# A Greasy Pocket with a Charged Rim: Substitutions in a Nanobody against a DUF4440 Protein

How does one binder satisfy a surface that is oily in one place and charged in the next? The target here, a DUF4440 domain-containing protein from Flavobacterium, poses that problem. Its F40, F71, A74 and I79 form a greasy patch. Close by stand the positive K62, K66 and K125 and the negative E122, along with exposed backbone around N84 and S160. A binder has to bury oily side chains in the first region and match charge and polarity in the others.

The binder is a nanobody, numbered sequentially along the chain shown. In the starting model, L105 in CDR3 fills the greasy patch, while its neighbor D106 forms a salt bridge with K66. F52, F55 and V57 in CDR2 lie along the E122 strand. Every verdict below rests on predictions about the interface, and the structures are modelled too; no affinity was measured.

Target sequence: MKYCLASLLLFLTIQTNAQVDKELYLTAQKMDSLLFAEGFNKCNYKILDQILADDLEFYHDKGGIKNKKEFIDATRNNICNSPNGKITREVVKGSTEVYPLEKNGKIYGFLQNGLHEFYIQEPGKKLYKTGRAKFSCLWLLATNGSWKLKRVFSYDHQASE

Starting nanobody, the first template: QVQLVESGGGLVQAGGSLRLSCAASGILREILSMGWYRQAPGKERELVAGIFSFFAVTYYADSVKGRFTISRDNAKNTVYLQMNSLKPEDTAVYYCAARSRESPLDYYWGQGTQVTVSS

## A56P + R101I + S103D

Is binding to the target enhanced by the A56P + R101I + S103D variant?

No, it is predicted to be diminished, and the template stays as it was. A56, in CDR2, makes only slight contact with the target's E122. The two CDR3 residues do more: R101 lies against A159 and its side chain hydrogen-bonds to the backbone of S160, while S103 rests on K62. The variant's own contacts can't be modelled reliably. Isoleucine has no polar group with which to replace arginine's hydrogen bond, which may contribute, but the three substitutions arrive together and the loss can't be divided among them.

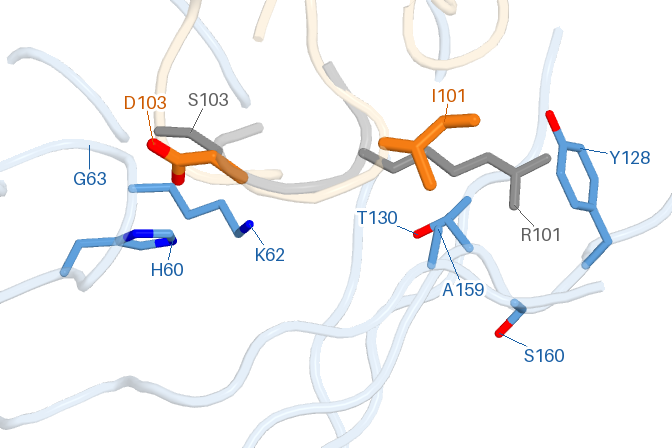
Close-up of R101I and S103D near target residues H60, K62, T130, A159 and S160, with the old side chains gray, the new ones orange and the target's residues blue. Throughout, dashed lines are the polar contacts of just the one model drawn; the text counts only contacts that most of the models share.

## E102K

Rate E102K as positive, negative, or null for affinity.

Negative, most likely; the template is unchanged. E102 sits in CDR3, where its side chain rests against the target's K62 and its backbone hydrogen-bonds to H60. No dependable pose is available for K102. A plausible reason is charge: the substitution replaces a negative side chain beside a lysine with a positive one, and like charges repel.

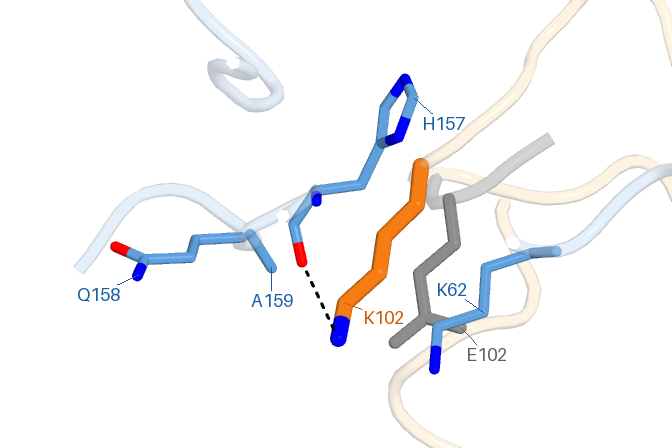
Close-up of E102K with target residues K62, H157, Q158 and A159.

## P104R

Would P104R tighten or loosen the grip on the target?

Loosen it, by prediction, so the template carries on without it. P104, also in CDR3, packs against the target's I87, one small nonpolar surface on another. The model gives no trustworthy placement for R104. The likely difficulty is that arginine brings a long, charged side chain to a spot where the template offers isoleucine an oily partner.

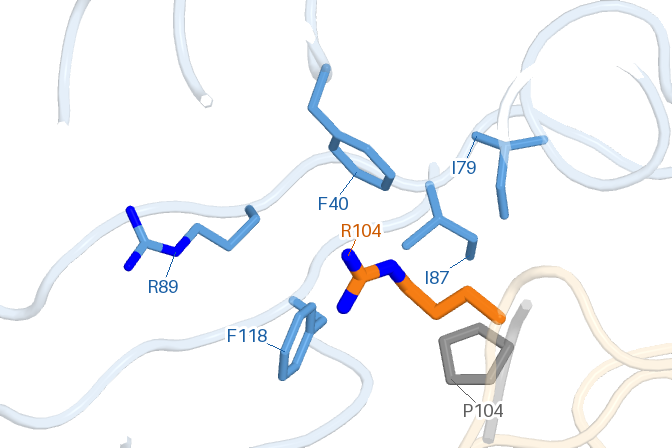
Close-up of P104R, laid onto the earlier design's pose, with target residues F40, I79, I87, R89 and F118.

## E102L

Is binding to the target enhanced by the E102L variant?

Yes, greatly enhanced, according to the prediction, and E102L becomes part of the template. The backbone hydrogen bond to the target's H60 remains. Where the glutamate side chain touched only K62, L102 touches K62, H157, Q158 and A159. Leucine is uncharged and nonpolar, so the gain probably comes from this broader packing. There are small shifts elsewhere: F55 now reaches Y128 and R99 hydrogen-bonds to N84, while F54 loses its backbone hydrogen bond to E122.

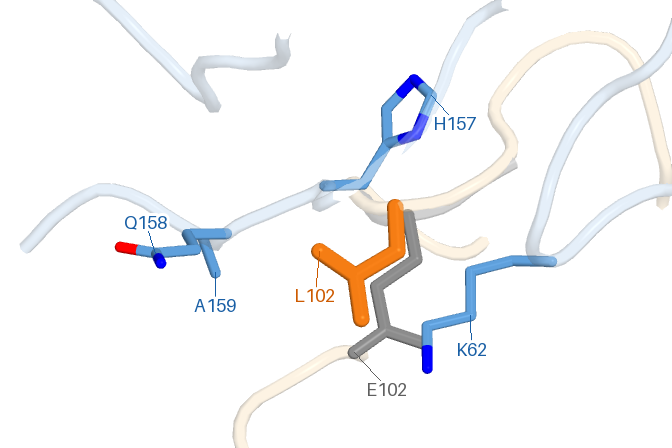
Close-up of E102L with target residues K62, H157, Q158 and A159.

## L105P

Rate L105P as positive, negative, or null for affinity.

Negative, most likely, and by a large margin; the template keeps L105. This CDR3 leucine packs on the target's F71, A74 and I79, and its backbone hydrogen-bonds to N78. The pose of P105 is too uncertain to read. Proline lacks the backbone N–H that other residues carry and is less able to fill a greasy patch, so either the hydrogen bond or the packing could suffer. The model doesn't show which matters more.

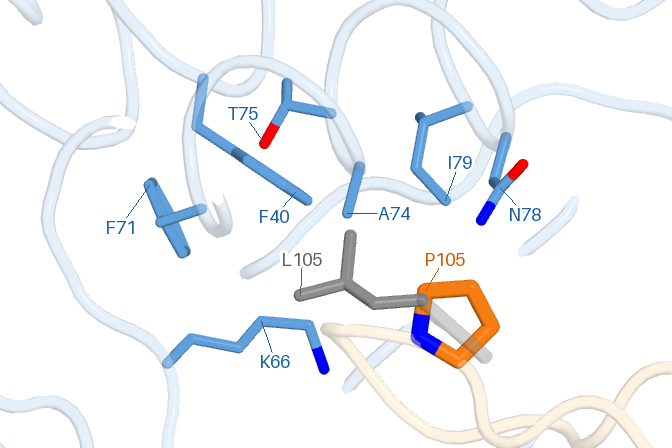
Close-up of L105P, laid onto the earlier design's pose, with target residues F40, F71, A74, N78 and I79.

## F55P + R101K + D106T

Would F55P + R101K + D106T tighten or loosen the grip on the target?

Loosen it, and badly, in the computed ranking; the template is retained. F55 in CDR2 packs on the target's E122, K125 and Y128 and adds a backbone hydrogen bond to E122. In CDR3, R101 touches T130 and A159 and hydrogen-bonds to the backbone of S160, and D106 pairs with K66. None of the three replacements has a reliable modelled position. Threonine carries no charge to offer K66, a likely cost, but this round can't separate that from the loss of F55's aromatic ring or the change at R101.

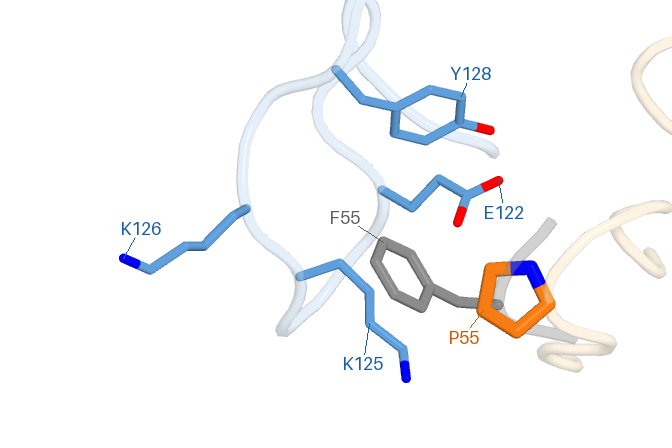
Close-up of F55P with target residues E122, K125, K126 and Y128.

## F52Y + L102H + D106V

Is binding to the target enhanced by the F52Y + L102H + D106V variant?

No, it is predicted to be much diminished, and the template stands. F52 in CDR2 packs across the target's N84, G85, I120, E122 and P123. L102 covers K62, H157, Q158 and A159, and D106 holds its salt bridge with K66. The new contacts can't be read with confidence. Valine, being uncharged, can't form that salt bridge, which is one probable source of harm. How much the other two substitutions add is unknown.

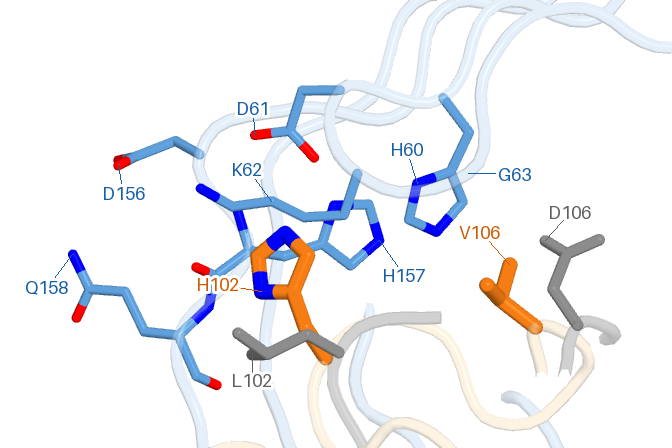
Close-up of L102H and D106V, laid onto the earlier design's pose, with target residues H60, K62, K66's neighbor G63, H157 and Q158.

## R101D

Rate R101D as positive, negative, or null for affinity.

Negative, most likely, with a large predicted loss; R101 stays in the template. Here the position is tested alone. Arginine's side chain packs on the target's T130 and A159 and hydrogen-bonds to the backbone of S160. D101 has no dependable pose. Aspartate is shorter and carries the opposite charge, so it probably can't do arginine's job at this spot.

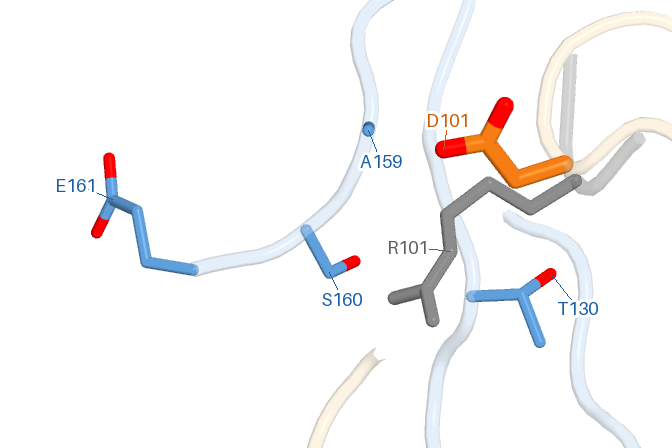
Close-up of R101D with target residues T130, A159, S160 and E161.

## S103N

Would S103N tighten or loosen the grip on the target?

Tighten it, the prediction says, and N103 joins L102 in the template. Serine at this CDR3 position touches only the target's K62. Asparagine keeps that contact and adds one with H60. It is polar like serine but larger, and the extra reach is the likely source of the gain.

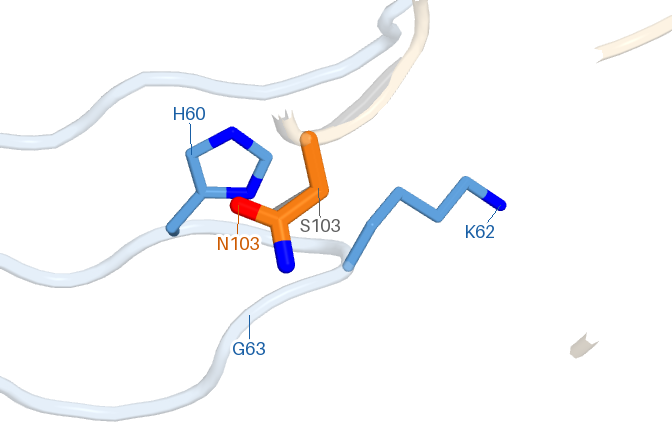
Close-up of S103N with target residues H60, K62 and G63.

## S33R + F54K + V57T

Is binding to the target enhanced by the S33R + F54K + V57T variant?

Yes, enhanced, as far as the model can tell, and all three enter the template. S33 in CDR1 hydrogen-bonds to the target's N84; R33 instead bonds to S82 and to the backbone of P83 and G85. In CDR2, K54 packs on Y128 just as F54 did. V57 hydrogen-bonds to E122 through its backbone, whereas T57 keeps a hydrogen bond to E122 and its packing there and on P123, but gives up K125.

Other contacts move too. L105 gains F58 and K66, while L102 loses its backbone hydrogen bond to H60. Arginine's longer, polar reach may well help, but the credit belongs to the trio.

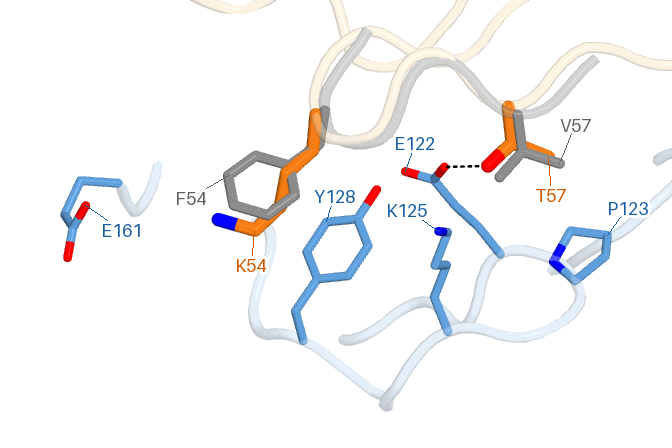
Close-up of V57T and F54K with target residues E122, P123, K125, Y128 and E161.

## R101K + P104L + Y107N

Rate R101K + P104L + Y107N as positive, negative, or null for affinity.

Null, most likely, so the template does not change. All three positions are in CDR3. K101 reproduces arginine's contacts with the target's T130, A159 and the S160 backbone. L104 moves from I87 to F118, still an oily partner for an oily side chain. N107 nearly loses the packing that Y107 had on N78. The predicted balance is level, though small gains and losses could be hiding one another.

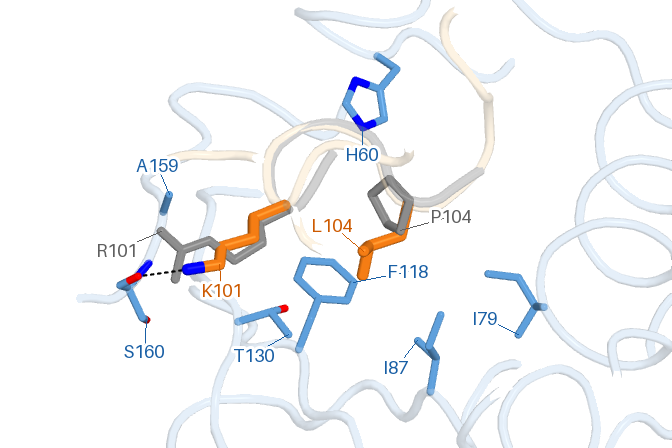
Close-up of R101K and P104L with target residues I87, F118, T130, A159 and S160.

## F55Y

Would F55Y tighten or loosen the grip on the target?

Neither, likely, and the template keeps F55. Both side chains pack on the target's E122, K125 and Y128, and both residues make the backbone hydrogen bond to E122. Tyrosine is phenylalanine with a hydroxyl group added, and here that group finds no new contact, which fits the flat result.

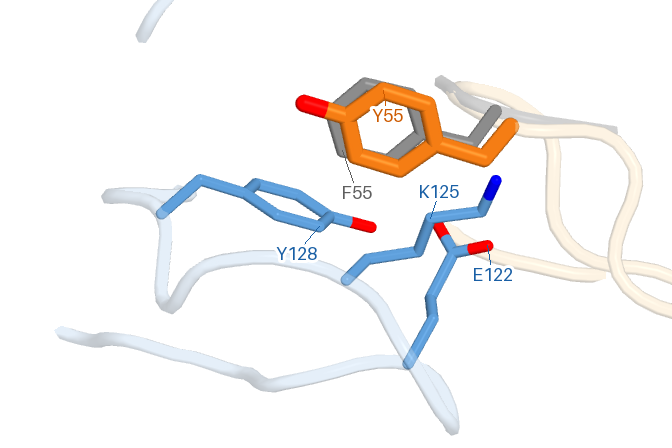
Close-up of F55Y with target residues E122, K125 and Y128.

## L102G

Is binding to the target enhanced by the L102G variant?

No, it is expected to be diminished, and L102 remains in the template. Glycine has no side chain, so the packing on the target's K62, H157, Q158 and A159 disappears. The backbone hydrogen bond to H60 comes back, yet the prediction still falls. The inference is that leucine's nonpolar bulk is worth more here than that one hydrogen bond.

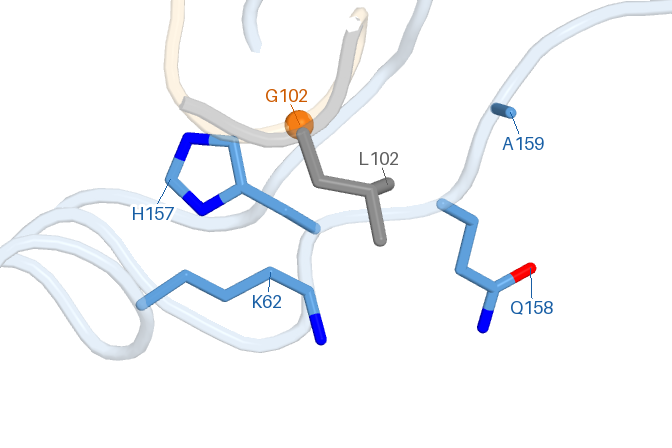
Close-up of L102G with target residues K62, H157, Q158 and A159.

## R101K

Rate R101K as positive, negative, or null for affinity.

Null, most likely; the template holds on to arginine. Tested alone, K101 again packs on the target's T130 and A159 and hydrogen-bonds to the backbone of S160. Lysine and arginine are both long and positively charged, which probably explains why the exchange matters so little.

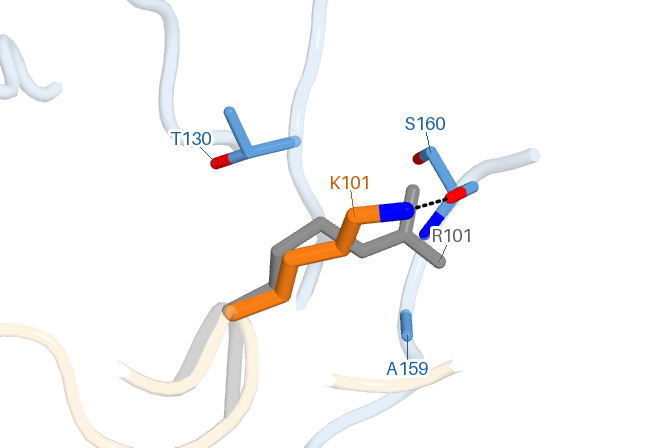
Close-up of R101K with target residues T130, A159 and S160.

## K54R + L102R + D106E

Would K54R + L102R + D106E tighten or loosen the grip on the target?

Loosen it, in the model's estimate, leaving the template as it is. R54 still packs on the target's Y128, and E106 still forms the salt bridge with K66. The clearer change is at position 102: R102 gives up Q158 and A159, gains a hydrogen bond to the backbone of H157, and places its positive charge close to K62. That repulsion is the likeliest cause, though the round doesn't isolate it.

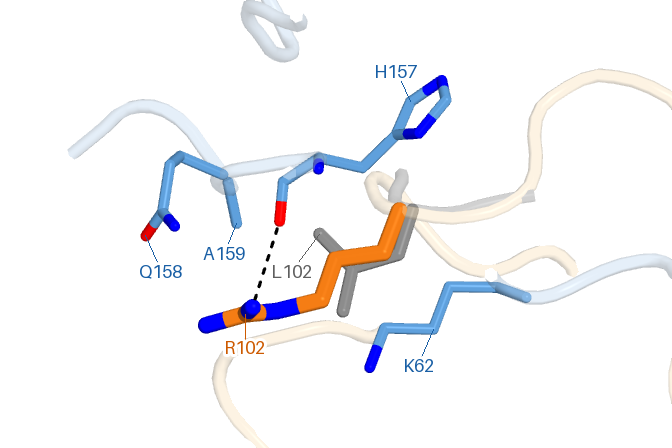
Close-up of L102R with target residues K62, H157, Q158 and A159.

## N103G

Is binding to the target enhanced by the N103G variant?

No, diminished, by prediction, and N103 keeps its place. Without a side chain, G103 loses the packing on the target's H60 and K62, and keeps only a backbone hydrogen bond to H60. Nearby contacts rearrange as well, with P104 moving from I87 to H60. The missing side-chain packing is the simplest explanation.

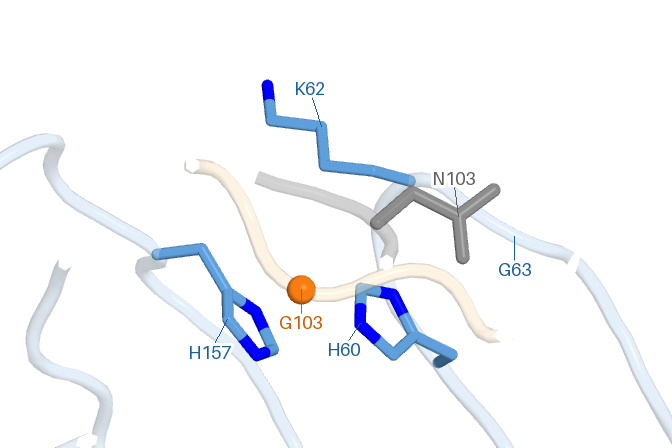
Close-up of N103G with target residues H60, K62, G63 and H157.

## The design that stands

The overall best is the template carrying S33R, F54K, V57T, E102L and S103N. It is predicted to be far better than the starting nanobody; whether it binds in reality is unknown.

Final nanobody: QVQLVESGGGLVQAGGSLRLSCAASGILREILRMGWYRQAPGKERELVAGIFSKFATTYYADSVKGRFTISRDNAKNTVYLQMNSLKPEDTAVYYCAARSRLNPLDYYWGQGTQVTVSS

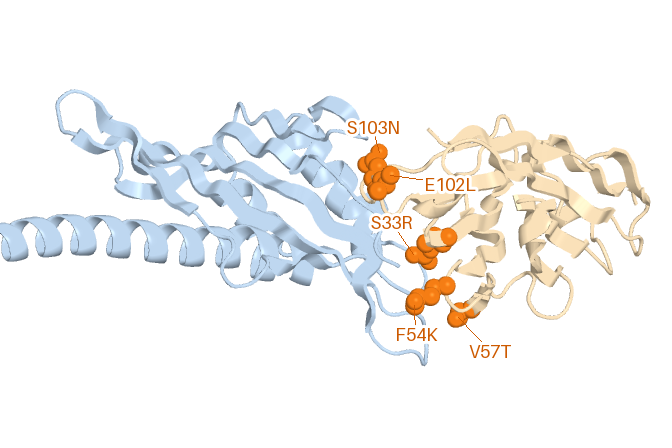
The whole final complex, target pale blue and binder pale orange, with the side chains that differ from the start shown as orange spheres.

## What this target wants from a binder

The predictions favor a CDR3 that does most of the work. Position 105 wants an oily side chain such as leucine for the patch around F71, A74 and I79, and proline should be avoided there. Position 102 wants nonpolar bulk over K62, H157 and A159. Lysine and glycine both do worse there, and arginine and histidine appear only in losing combinations. Position 103 favors asparagine, whose side chain reaches H60 and K62, over serine or glycine.

Position 101 wants a long, positive side chain near S160: arginine and lysine look interchangeable, and aspartate is costly. Position 106 probably wants a negative charge facing K66, although its uncharged replacements were only tried alongside other changes. At 104, a nonpolar residue seems safer than arginine.

In CDR2, position 55 accepts either phenylalanine or tyrosine against E122, K125 and Y128; proline appears there only in a losing combination. R33, K54 and T57 are favored as a set, with their separate worth unresolved. The broad lesson is to put oil on the greasy patch, keep positive charge away from K62, and give each polar spot a side chain long enough to reach it.